# Designing a minibinder against the copper chaperone CopZ

The target is CopZ from Nocardioides, a member of a family of small proteins that ferry copper within the cell.

Target sequence: MATTTHTWRVSGMHCTSCSILIDEAVEELDGVTSSTTSLKKKLTTVTLDPAVCEPDRVVDAIRDAGYEATPATEHDLTPTRRSWFRRRATS

The starting design is a helical minibinder of 91 residues: SEESEERRVAEEIAEMLEILERIAERLERKIRAGKNIRKARRTLQRAQRLFRKIERLFERHGGKYAPELAERIRRLERWIEYLERLLREAR

The site centers on a target helix running from S17 to E28. One end, beside loop residues C15 and T16, is uncharged and offers small polar groups next to the hydrophobic I20 and L21. The other is acidic, carrying D23, E24, E27 and E28. The binder approaches with its first and second helices.

All structures and outcomes here are computed, and none has been measured. Each variant is built on the running best and compared with it.

## K39R

In the binder's second helix, K39 hydrogen-bonds to the backbone of target E27. Replacing it with arginine gives a predicted gain and a new running best. R39 keeps that bond and also reaches the backbone of target V32, perhaps because its guanidinium group spreads hydrogen-bond donors over a wider span.

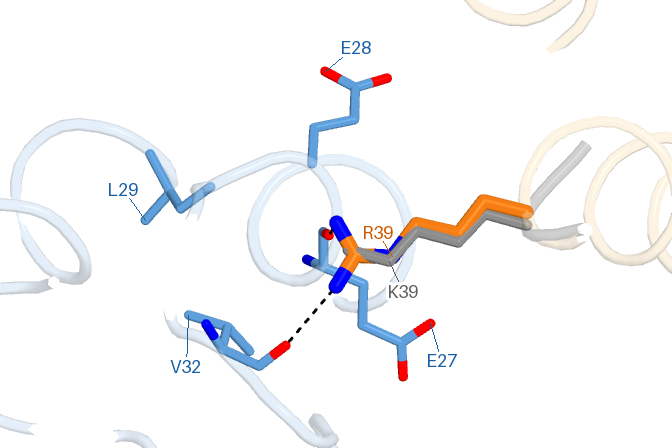
K39R beside target E27, E28 and V32, with the old side chain gray, the new one orange and target residues blue. Only one of the repeated predictions is pictured each time, with dashes for its possible hydrogen bonds; the text goes by what most predictions agree on, which may be fewer bonds.

## R46Y

Binder R46, also in the second helix, packs against target I20 and forms salt bridges with E24 and E27. With tyrosine here, the modelled interface deteriorates, and arginine stays. Y46 contacts target T16, S17 and I20 and hydrogen-bonds to S17, but the pose shifts and binder R39 loses its backbone bonds. The new contacts apparently cannot repay the lost charge and displacement.

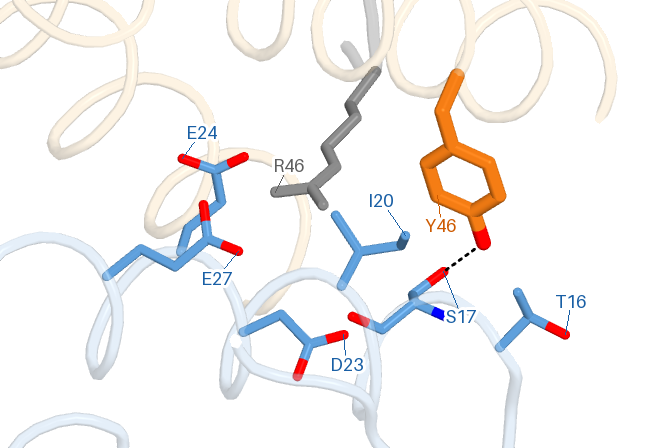
R46Y with target T16, S17, I20, D23, E24 and E27.

## M16N and I23V

Both mutations lie in the first helix, where M16 only grazes target C15 and S17, and I23 rests on target I20 and L21. The pair produces a large predicted gain and is carried forward. N16 packs against C15 and S17 and hydrogen-bonds to the serine's side chain and backbone, while V23 preserves the hydrophobic contacts. A short amide plausibly suits this polar end, although the credit cannot be divided between the mutations.

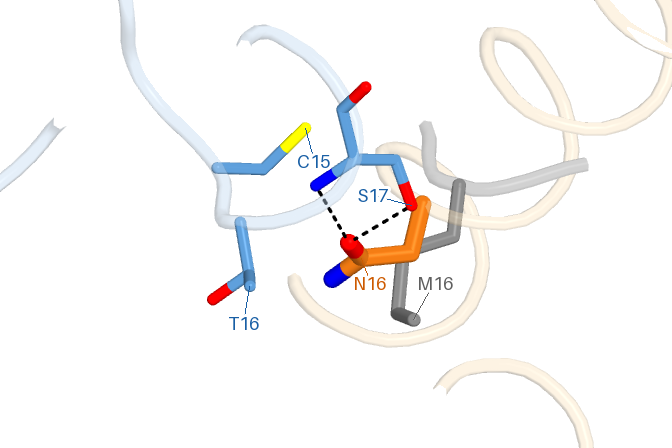
M16N with target C15, T16 and S17.

## E15D

Binder E15, in the first helix, brushes target H14 and C15. Shortening it to aspartate is predicted to strengthen binding, so D15 joins the running best. It only skims C15, while elsewhere binder R26 gains a salt bridge with target E24. The local contacts do not explain the gain.

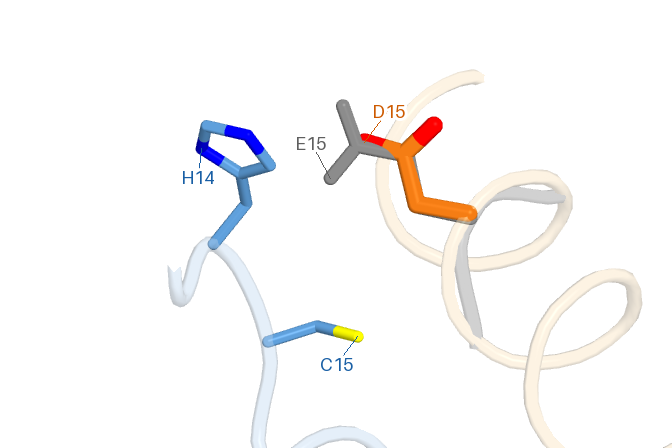
E15D with target H14 and C15.

## I19V and K35R

In the first helix, I19 lies against target C15, S17, C18 and L21; binder loop residue K35 has no lasting target contact. Together the mutations are predicted to be tolerated, with no clear advantage, and neither is kept. V19 reaches the same partners and R35 remains unengaged, suggesting that a slightly smaller branched side chain can cover this patch.

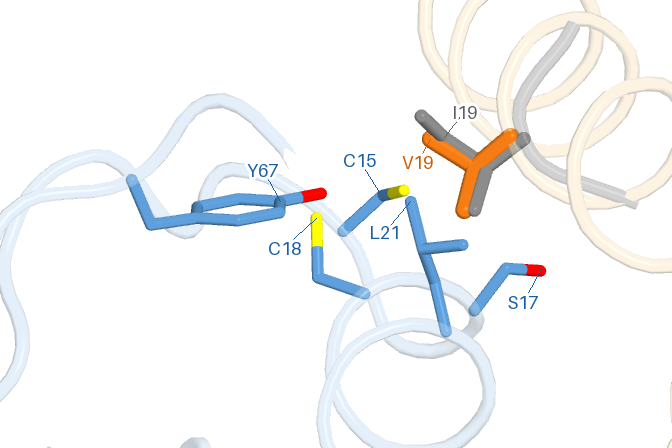
I19V with target C15, S17, C18, L21 and Y67.

## N36L

Binder N36 sits in the loop between the contacting helices and makes no persistent contact with CopZ. Leucine leaves predicted binding essentially unchanged and is not adopted. L36 does touch target E28, but a nonpolar group probably gains little beside an acidic residue at the rim.

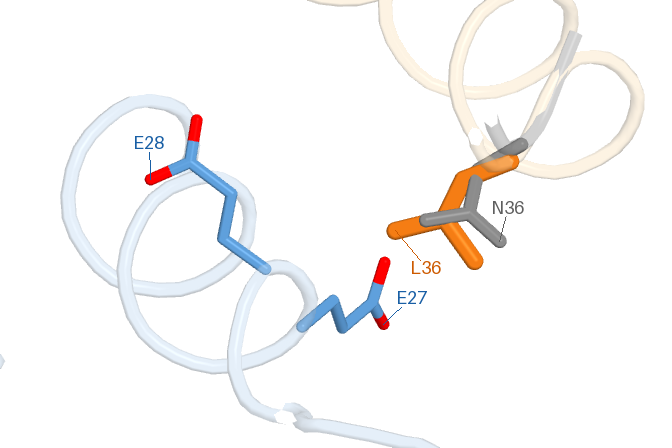
N36L with target E27 and E28.

## R26M

From the first helix, R26 packs against target E24 and A25 and forms salt bridges with E24 and E28. Methionine is predicted to weaken binding greatly, and R26 remains. M26 retains only the packing against E24. Although long and flexible, it lacks the positive charge that probably matters between these glutamates.

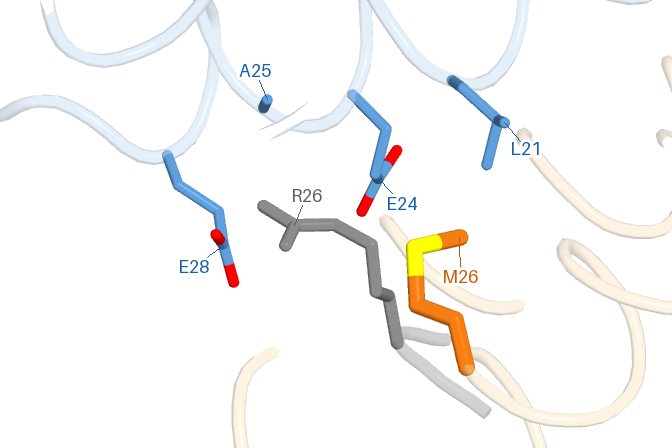
R26M with target L21, E24, A25 and E28.

## N16H

Binder N16 contacts target C15 and S17, hydrogen-bonding to both the backbone and side chain of the serine. The histidine variant is predicted to bind more weakly and is set aside. H16 still bonds to the S17 side chain but loses the backbone bond and the packing on that residue. Its ring may fit this spot less closely than a small amide.

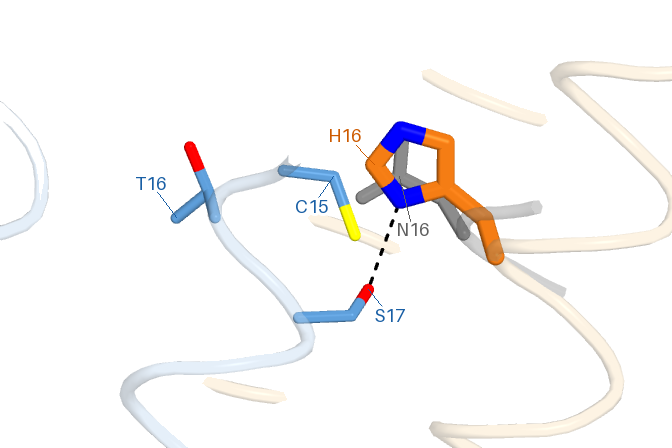
N16H with target C15, T16 and S17.

## K30H

A turn beyond R26, binder K30 forms a salt bridge with target E24. Histidine brings a predicted loss, leaving lysine in place. H30 hydrogen-bonds to E24 and touches E28, but binder R26 also loses its bridge to E24. A shorter, mostly neutral side chain seems a poorer match for this acidic surface.

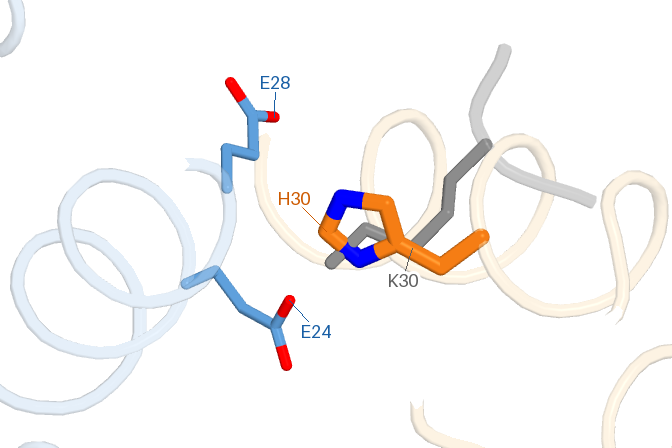
K30H with target E24 and E28.

## N16Q

This mutation adds a methylene to binder N16, which nestles against target C15 and S17. It is predicted to be damaging and is not retained. Q16 still touches C15 and hydrogen-bonds to S17, yet no longer packs on the serine or bonds to its backbone. Since the amide is unchanged, length is the likely problem.

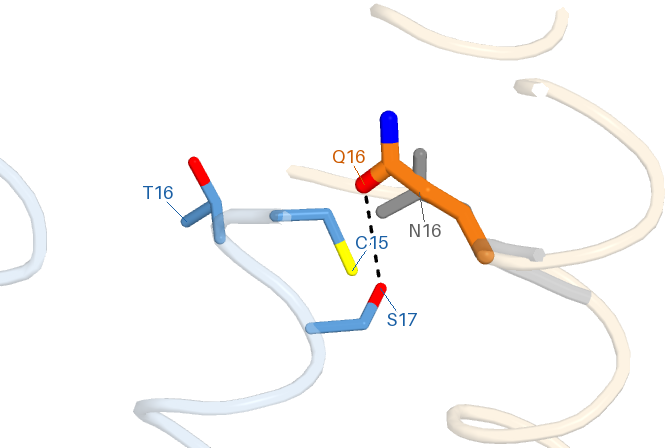
N16Q with target C15, T16 and S17.

## L27Y

Binder L27, in the first helix, makes only glancing contact with target E24. With tyrosine, the modelled interface deteriorates sharply, so leucine stays. Y27 packs against E24 while neighboring binder R26 stops doing so. The ring may crowd the arginine, though the contacts do not fully account for so large a loss.

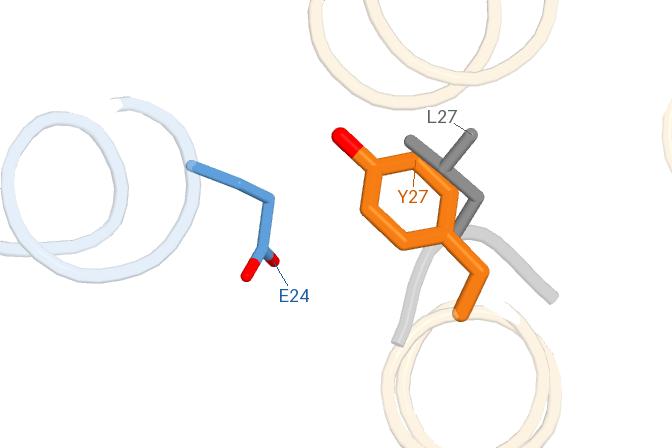
L27Y with target E24.

## R39N

Binder R39 now rests on target E27 and hydrogen-bonds to the backbones of E27 and T33. Asparagine makes little predicted difference, and the running best keeps arginine. N39 retains the packing without those bonds. Despite the earlier gain from K39R, they appear dispensable in this version of the design.

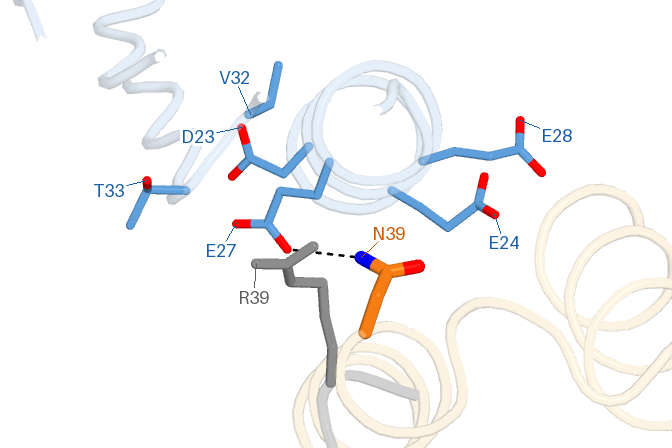
R39N with target D23, E24, E27, E28, V32 and T33.

## R26Y

Tyrosine replaces binder R26, the salt-bridge partner of target E24 and E28. The result is a large predicted loss, and the variant is dropped. Y26 packs on E24 and hydrogen-bonds to E28. Taken with R26M, this suggests that neither bulk nor a neutral hydrogen bond substitutes for the charge.

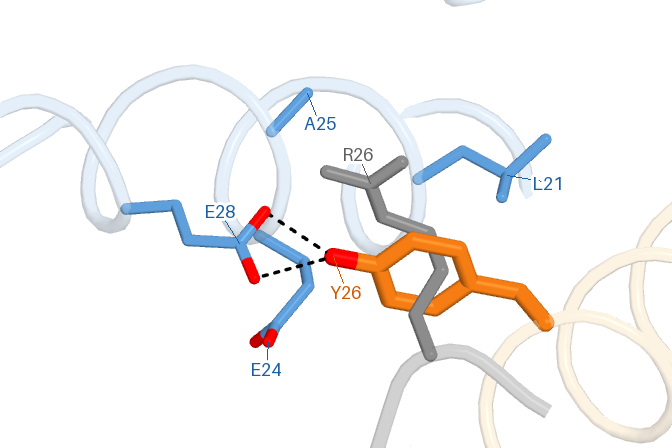
R26Y with target L21, E24, A25 and E28.

## I19N

Binder I19 covers target C15, S17, C18 and L21. Asparagine here is predicted to weaken binding, so isoleucine is retained. N19 gains a hydrogen bond to S17 but gives up the other partners. Valine preserved them, which points to a need for nonpolar coverage at this position.

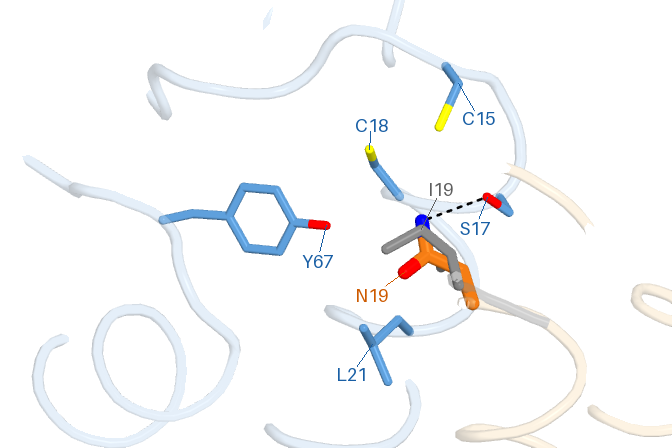
I19N with target C15, S17, C18, L21 and Y67.

## L50Q

In the second helix, L50 packs against target T16, S17 and I20. Glutamine is predicted to be advantageous and enters the running best. Q50 hydrogen-bonds to T16 and S17 while still packing on S17 and I20, and binder N16 gains a bond to T16. Its amide probably satisfies polar groups that leucine could only cover.

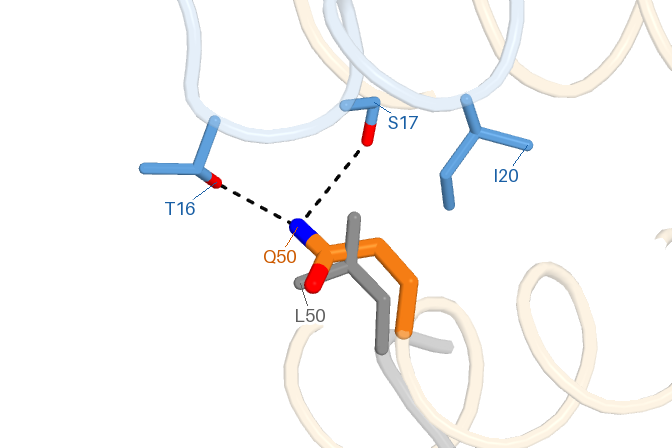
L50Q with target T16, S17 and I20.

## N36L and R39K

Binder N36 has no stable target partner, while R39 touches target E27 and bonds to the backbones of E27, V32 and T33. Changing both has no appreciable effect on predicted binding, and neither mutation is carried forward. L36 again meets E28, and K39 keeps the arginine's contacts except the bond to T33. This edge of the interface seems accommodating.

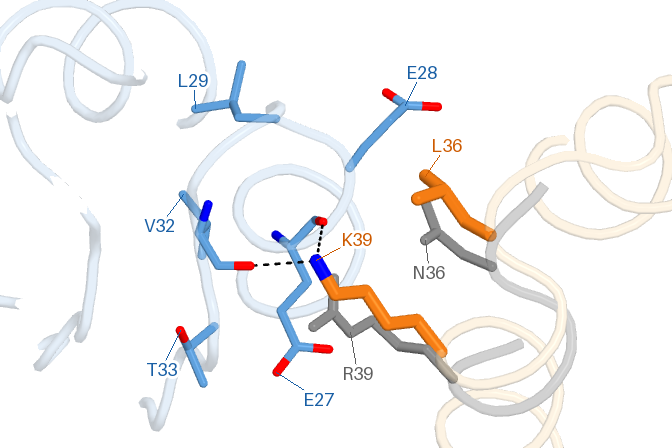
R39K, from the variant also carrying N36L, with target E27, E28, L29, V32 and T33.

## R22Y and R26Y

In the first helix, R22 packs on target L21 and hydrogen-bonds to the backbone of A65, while R26 bridges target E24 and E28. The double variant is predicted to bind far more weakly and is discarded. Y22 keeps only the L21 contact, and Y26 trades salt bridges for hydrogen bonds. R26Y already caused a large predicted loss alone, so the effect of R22Y remains unresolved.

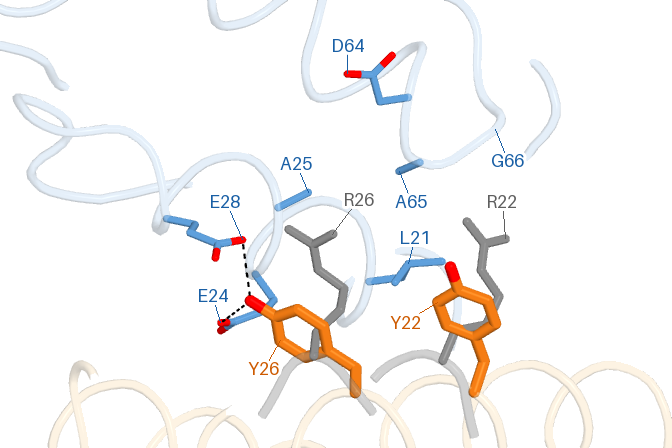
R26Y, from the variant also carrying R22Y, with target L21, E24, A25, E28, D64, A65 and G66.

## The final design

The overall best carries E15D, M16N, I23V, K39R and L50Q. It is predicted to bind far more tightly than the starting design, and its interface is modelled with confidence.

Final sequence: SEESEERRVAEEIADNLEILERVAERLERKIRAGKNIRRARRTLQRAQRQFRKIERLFERHGGKYAPELAERIRRLERWIEYLERLLREAR

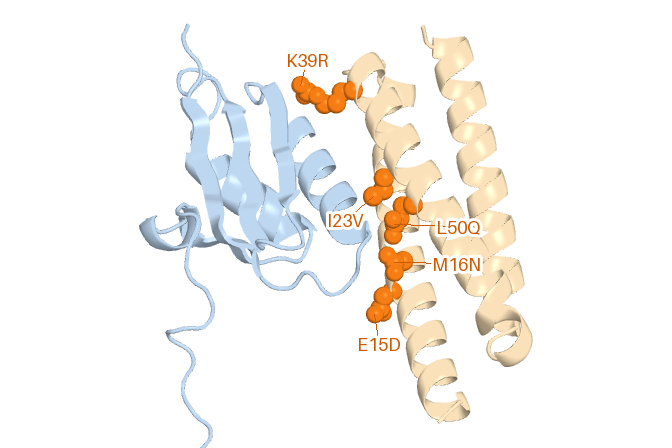
The final complex, with the target pale blue, the binder pale orange and side chains that differ from the start as orange spheres.

## What CopZ wants from a binder

At the polar end, the predictions favor well-fitted amides facing target T16 and S17: asparagine at binder position 16, in preference to histidine or glutamine, and glutamine at 50. Nearby, aspartate is preferred to glutamate at 15, for unclear reasons. In the middle, branched nonpolar side chains at binder positions 19 and 23 cover target C18, I20 and L21.

Along the acidic stretch, the predictions favor positive charge, above all binder R26 facing target E24 and E28, supported by K30 and R46. Binder positions 36 and 39 are more forgiving. The changes to avoid are neutral replacements at 26, 30 or 46, a bulky ring at 27, and a polar residue at 19 that sacrifices packing for a hydrogen bond.